The target is the bacterial CRISPR-associated endoribonuclease Cas2.

Target sequence: MMWLYVMFDLPVLTPDERRRATRFRKTLLDCGFEMAQFSVYLRFCDSKETAETHIRKVQSVLPPAGCVHIITITDKQYGNARIFQGTMQKRPPENPDQLVLL

Starting minibinder: GNIFYPNTFEVKTEASLEGLLAVSARARRAFREKLAAGASVEESAREAARVFAEHGIELELLAAEAVEVPENQ

Modelled complex:
């Protein structure tokens, strides 16, 4: 199990550049990534094969210019400074007892 | 043409979401600035990794490339 952490810098000076950047972000969302902060997207993958498939997808939809950094993190290595942070802007659990049952 | 810089890394140490988010903007800037100063793509990617390492997150660089992208993609 692993996380894909995608961060990028895309040009947005011209209308075409803005359109391509928007398309790239939409492609990430359509592939199951979620925004963690502006220009940073995360996806959980249940296998290395799934992670590799999504990495190839990201690389196949590159914008005309910019940089993309793809960081893979095993679920074990994806520790946290706060136990209930979870992934991105994780909502509070619908039932608090679920998280306490760690 | 247009040149895109796809880089891939693997985390080798423990990393929290908070730690990654806190460093991301600095690391991306380090890549861009190093590249603009004339460093290779690999050197620039390693500079971004060094920024993470300063915050206790060790990354292994797996690939750093310059890819020419056609305008219509």
């Amino acid at each position: 199990m692993m996380w894909l952490y995608v961060m990028f810098d895309l040009p947005v000076l011209t209308p075409d550049e803005r359109r391509r950047a928007t398309r790239f972000r939409k492609t990430l969302l359509d592939c199951g990534f979620e925004m963690a902060q502006f220009s940073v997207y995360l996806r959980f993958c249940d296998s290395k094969e799934t992670a590799e498939t999504h990495i190839r997808k990201v690389q196949s939809v590159l914008p005309p210019a910019g940089c993309v950094h793809i960081i893979t993190i095993t679920d074990k290595q994806y520790g946290n400074a706060r136990i209930f942070q979870g992934t991105m802007q994780k909502r509070p659990p619908e039932n608090p007892d679920q998280l306490v049952l760690l | 043409g247009n040149i895109f810089y796809p880089n891939t890394f693997e985390v080798k140490t423990e990393a929290s979401l908070e730690g990654l988010l806190a460093v991301s903007a600095r690391a991306r800037r380090a890549f861009r600035e190093k590249l603009a100063a004339g460093a290779s793509v690999e050197e620039s990617a390693r500079e971004a990794a060094r920024v993470f390492a300063e915050h206790g997150i060790e990354l292994e660089l797996l690939a750093a490339e310059a890819v020419e992208v056609p305008e219509n993609q």

Every statement about binding here comes from scoring the interface of a predicted structure, so structures and outcomes alike are computed rather than measured.

## Design 1

With Asn7→Thr in the binder's first strand and Ser24→Tyr in its first helix, predicted affinity is much lower. In the parent, Asn7 pairs its backbone with target Val68 and Ile70, while Ser24 hydrogen-bonds to target Tyr5. Thr7 pairs with target Ile70 and Thr72 instead, and Tyr24 presses against target Tyr5, Met7, Val40 and Ile71. The strand has slipped along the target, and either mutation could be responsible.

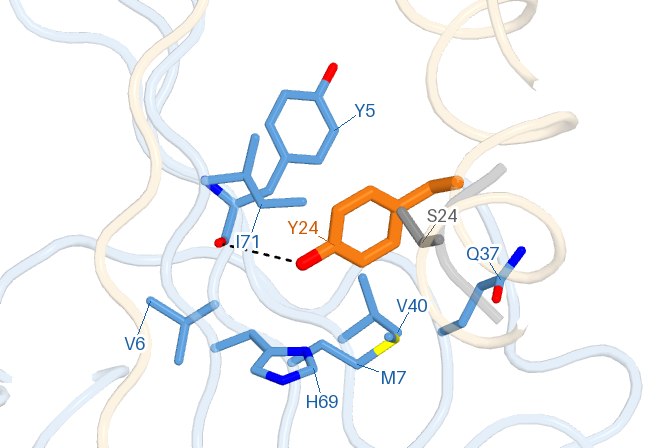
Ser24→Tyr, with the old side chain gray, the new one orange, and target residues including Tyr5, Met7 and Ile71 blue. The close-ups each come from a single predicted structure, whose polar contacts are dashed; a bond that most other predictions lack is treated as absent in the text.

## Design 2

Asn2→His and Val69→Ile, both in binder loops, send computed binding sharply down. Both original residues rest against target Pro64. That spot may have little room for larger side chains, but the variant has no reliable pose in which to check.

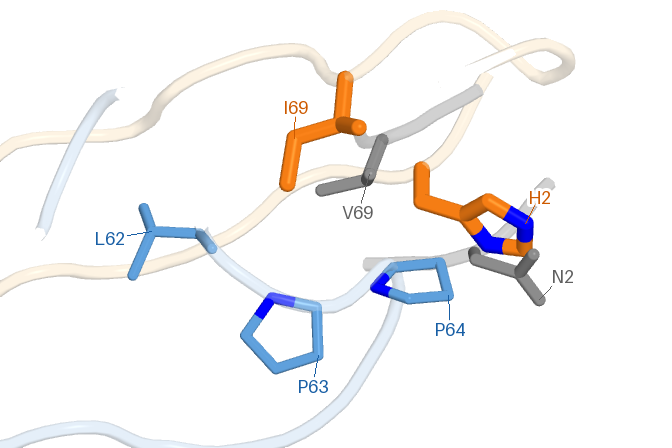
Val69→Ile and Asn2→His beside target Leu62, Pro63 and Pro64.

## Design 3

Combining Ala27→Lys and Leu59→Lys is expected to give a far weaker binder. The parent's Ala27 grazes target Met7, and its Leu59 sits on target Ile71. The variant cannot be placed with confidence, plausibly because burying charges near these hydrophobic residues is costly.

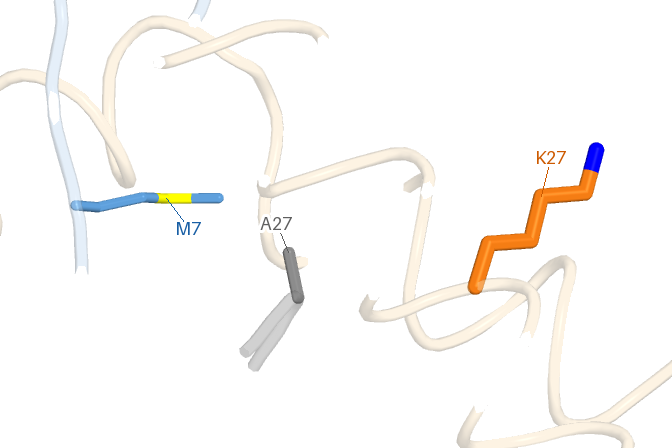
Ala27→Lys near target Met7, overlaid on the parent's pose.

## Design 4

After Thr13→Tyr and Val69→Ile, predicted affinity decreases steeply. In the parent, Thr13 only brushes target Gln77 and Val69 meets target Pro64; the new contacts are uncertain. Sharing Val69→Ile with Design 2 makes that mutation a suspect, though neither design isolates it.

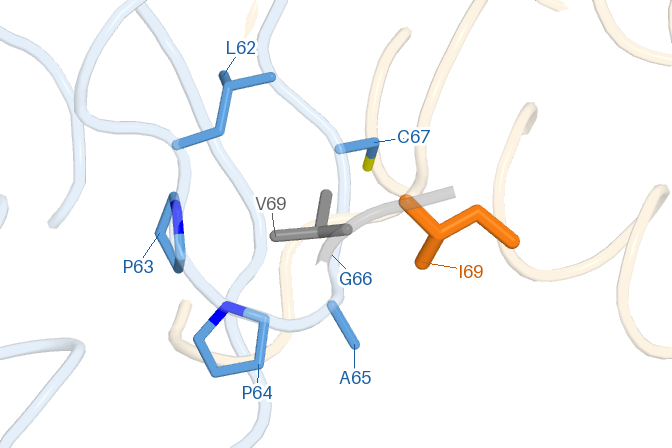
Val69→Ile on the parent's pose, with target Leu62 through Cys67.

## Design 5

Ile3→Phe and Phe9→Arg alter the binder's first strand, and computed binding goes far down. Ile3 makes little contact in the parent, but Phe9 lies against target His69 and Ile71. No dependable complex emerges, perhaps because charged arginine is a poor substitute for a ring on that surface.

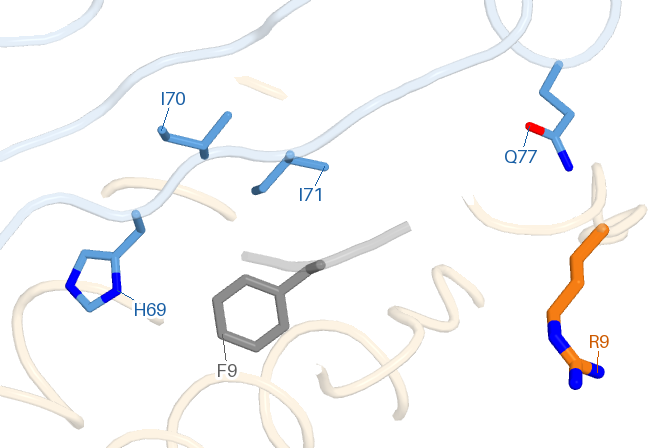
Phe9→Arg superimposed on the parent's pose, near target His69 and Ile71.

## Design 6

For Asn7→Ile with Leu17→Phe, predicted affinity is far lower. The parent's Asn7 hydrogen-bonds to target His69, and its Leu17 nestles against target Leu42 and Tyr78. Isoleucine's side chain cannot hydrogen-bond and phenylalanine needs more room, but without a trustworthy pose both explanations remain guesses.

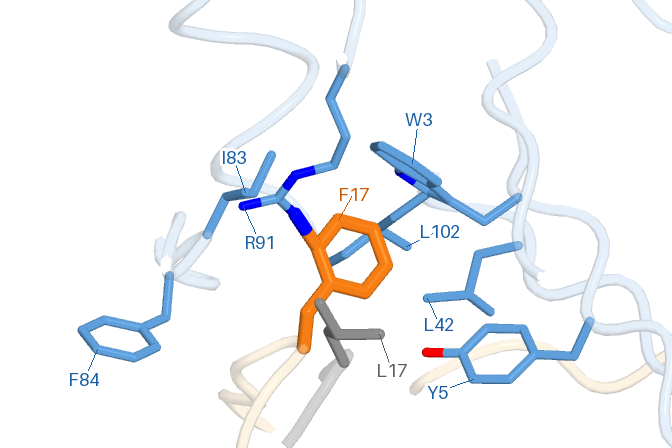
Leu17→Phe among target Trp3, Leu42, Ile83 and Phe84.

## Design 7

Glu10→Arg and Arg32→Lys bring a large decrease in predicted affinity. Binder Glu10 hardly reaches target Thr72, whereas binder Arg32 forms a salt bridge with target Asp9. The variant's placement is unresolved. Lysine keeps the charge, so either arginine's shape matters at position 32 or the charge reversal at position 10 may do the damage.

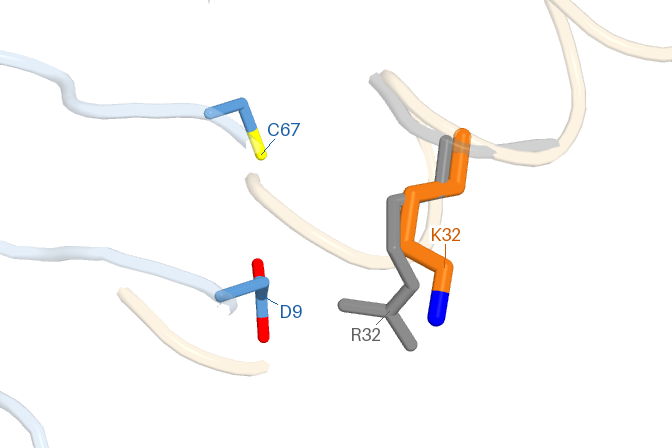
Arg32→Lys in the parent's pose, with target Asp9 and Cys67.

## Design 8

The binder takes Tyr5→Leu and Leu21→Gln, and computed binding goes down markedly. Leu21 fits among target Tyr5, Ala36, Gln37 and Val40, but polar Gln21 keeps only Ala36 and a backbone hydrogen bond to Gln37. Binder position 5 also shifts its backbone pairing from target Gly66 and Val68 to Val68 and Ile70. Lost packing and a displaced strand could both contribute.

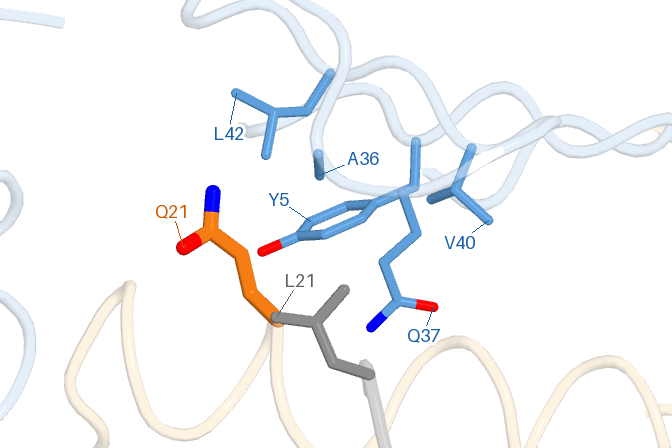
Leu21→Gln with target Tyr5, Ala36, Gln37 and Val40.

## Design 9

Carrying Lys12→Tyr and Ser24→Met, this design is expected to be a much weaker binder. The parent's Lys12 just skims target Gln77, while its Ser24 hydrogen-bonds to target Tyr5. No clear binding mode is predicted, but together with Design 1 this suggests that position 24 prefers something small.

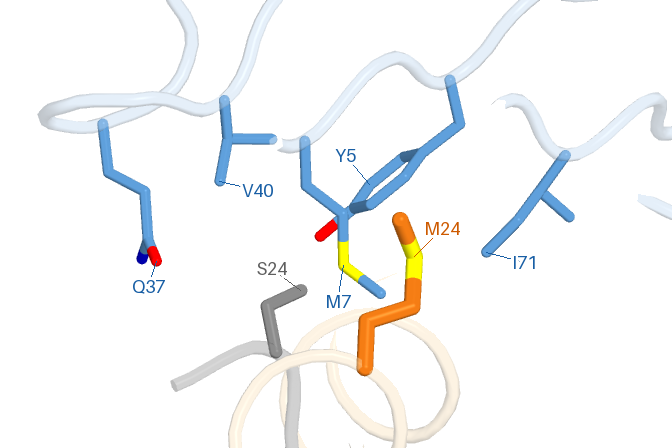
Ser24→Met laid over the parent's pose, near target Tyr5, Met7 and Val40.

## Design 10

With Glu14→Ser and Phe52→Val, predicted affinity decreases greatly. Binder Glu14 is peripheral, near target Gln77, but Phe52 reaches from the binder's second helix to target Met7 and Ile71. Valine may be too short to cover that patch, although the variant's pose is too uncertain to tell.

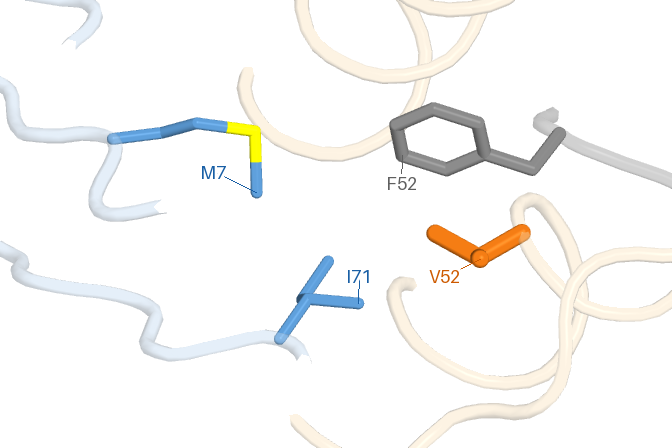
Phe52→Val beside target Met7 and Ile71.

## Design 11

With Phe4→Thr and Ser16→Thr, predicted affinity increases. The binder's Phe4 lies across target Leu62, Pro63, Gly66, Cys67 and Val68. Thr4 keeps Leu62 and hydrogen-bonds to the backbone of target Pro63, Pro64 and Ala65, so a small polar residue may suit this loop. Binder Thr16 makes no lasting contact, which points toward Thr4 without proving it. This design becomes the parent.

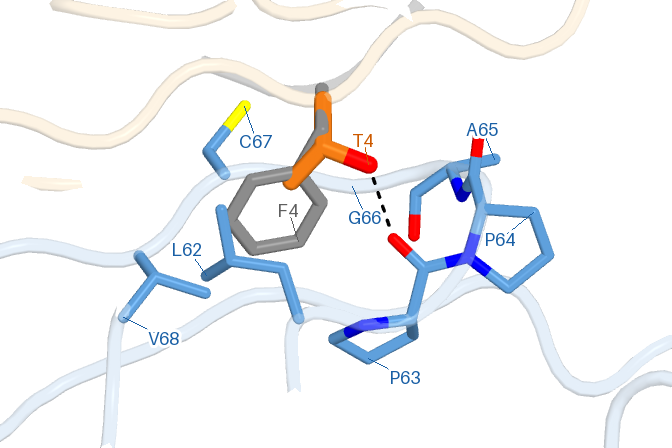
Phe4→Thr alongside target Leu62 through Val68.

## Design 12

Val11→Leu and Ala48→Leu come next, and computed binding goes up. Binder Leu11 retains valine's contacts with target Thr72, Ile73 and Gln77. In the binder's second helix, Ala48 has no consistent contact, whereas Leu48 reaches target Met7 and His69, probably filling a gap. Both mutations carry forward into the new parent.

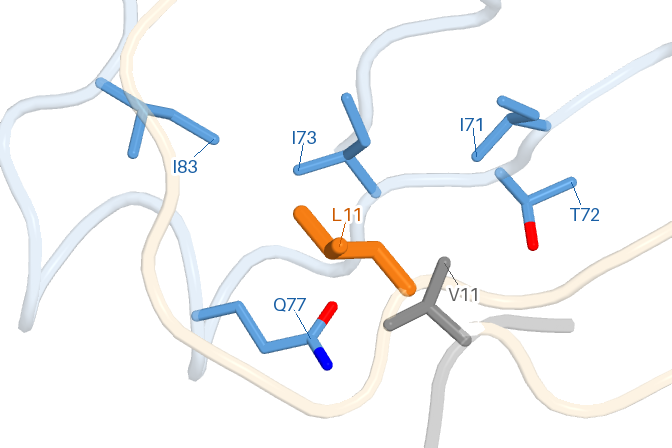
Val11→Leu with target Thr72, Ile73 and Gln77.

## Design 13

Thr4→Glu and Glu14→Met leave predicted affinity much lower. The parent's Thr4 hydrogen-bonds to the target loop's backbone, while its Glu14 scarcely meets target Asn80. Glutamate cannot donate a hydrogen bond as threonine does, which might explain why the variant has no convincing pose.

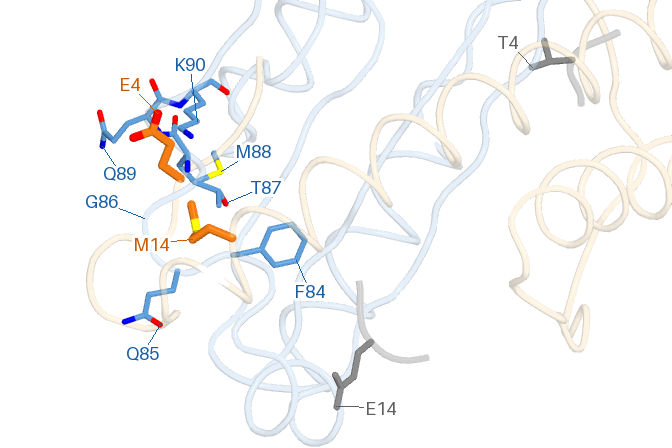
Thr4→Glu and Glu14→Met overlaid on the parent's pose, with target Phe84 through Lys90 drawn.

## Design 14

When Glu10→Val joins Leu59→Phe, computed binding goes down steeply. In the parent, Glu10 leans on target Thr74 and Leu59 on target Ile71; their replacements cannot be reliably located. Lysine and phenylalanine at position 59 both accompany large losses, hinting that leucine's fit matters.

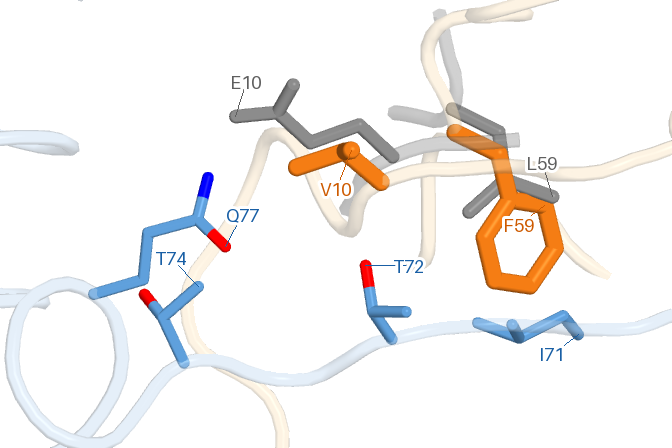
Leu59→Phe and Glu10→Val near target Ile71 and Thr74.

## Design 15

The design with Lys12→Val and Phe52→Leu is expected to be a far weaker binder. The parent's Lys12 is marginal at target Gln77, and its Phe52 contacts target Met7. The new pose is uncertain but, as in Design 10, losing the aromatic ring is a plausible cause.

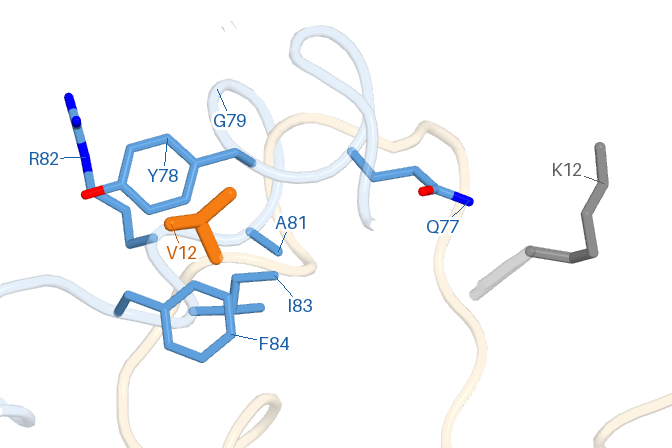
Lys12→Val placed on the parent's pose, with target Gln77, Tyr78 and Ile83.

## Design 16

Phe9→Tyr and Glu71→Ala leave predicted affinity about the same. Binder Tyr9 keeps the packing against target Ile71 and gains a hydrogen bond to target His69, but binder Asn7 loses its own, so the changes may cancel. Binder position 71 stays at the fringe, near target Arg20. The parent is retained.

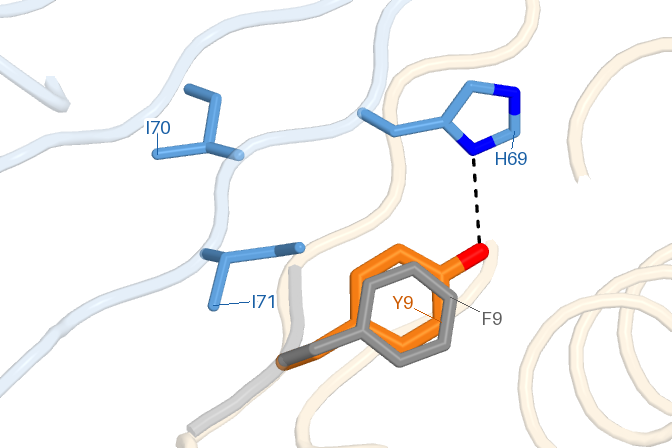
Phe9→Tyr beside target His69, Ile70 and Ile71.

## Design 17

Pro6→Leu and Thr8→Tyr change the binder's first strand, and predicted affinity is higher. Where Pro6 meets only target Leu62, Leu6 also reaches target Gln59, Val68 and Ile70. Tyr8 keeps threonine's contact with target Ile70 and adds target Ile55. Alternate residues on a strand point the same way, so these larger side chains likely cover one hydrophobic patch together. Both enter the parent.

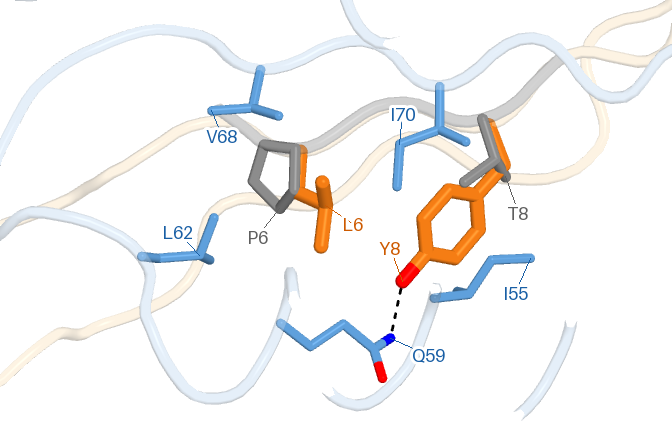
Pro6→Leu and Thr8→Tyr with target Ile55, Gln59, Leu62, Val68 and Ile70.

## Design 18

With Phe9→Tyr and Thr16→Ser, computed binding is essentially unchanged. Binder Tyr9 again adds a hydrogen bond to target His69, while binder Ser16 gives up threonine's contact with target Ile83. These effects may offset each other or simply be small, and neither mutation is kept.

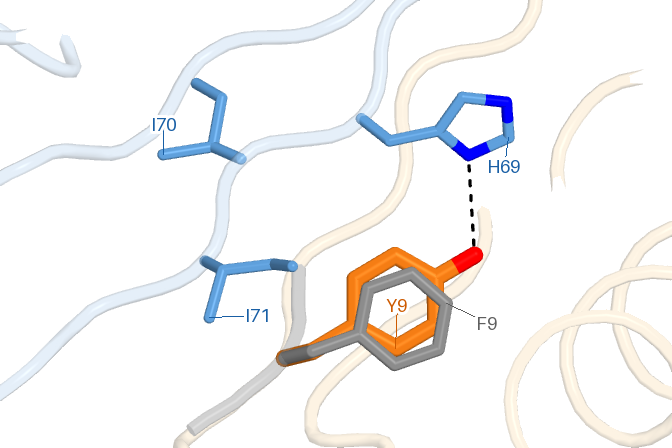
Phe9→Tyr near target His69, Ile70 and Ile71.

## What Cas2 wants from a binder

Design 17 ranks best and is expected to be a much stronger binder than the start. It carries Phe4→Thr, Pro6→Leu, Thr8→Tyr, Val11→Leu, Ser16→Thr and Ala48→Leu.

Its sequence: GNITYLNYFELKTEATLEGLLAVSARARRAFREKLAAGASVEESARELARVFAEHGIELELLAAEAVEVPENQ

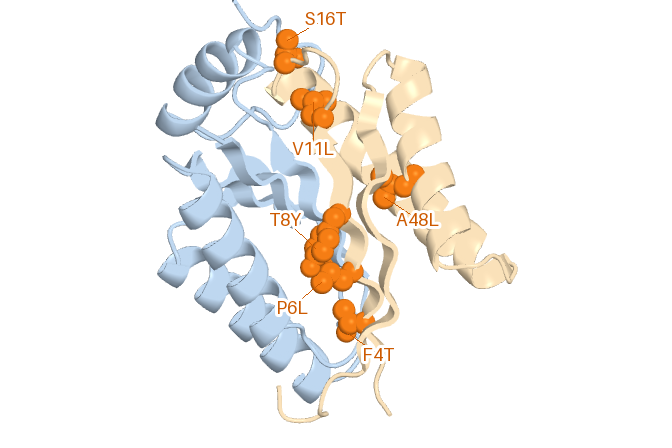
The final complex, with the target pale blue, the binder pale orange, and side chains that differ from the start as orange spheres.

The predictions favor a binder strand that pairs with the target backbone from Gly66 to Thr72. Along it, they favor a small hydrogen-bond donor at position 4, large hydrophobic or aromatic side chains at 6 and 8, asparagine at 7, phenylalanine or tyrosine at 9, and an aliphatic residue at 11.

Elsewhere, the favored binder covers target Leu42 and Val40 with its Leu17 and Leu21, and target Met7, His69 and Ile71 with its Leu48, Phe52 and Leu59. Its small Ser24 hydrogen-bonds to target Tyr5, while its Arg28 and Arg32 form salt bridges with target Asp9.

Because the mutations come in pairs, the warnings are tentative. The predictions disfavor charge at binder positions 4, 9, 27 and 59, a polar residue at 21, extra bulk at 24 or 69, a smaller side chain at 52, and changes that slide the strand out of register.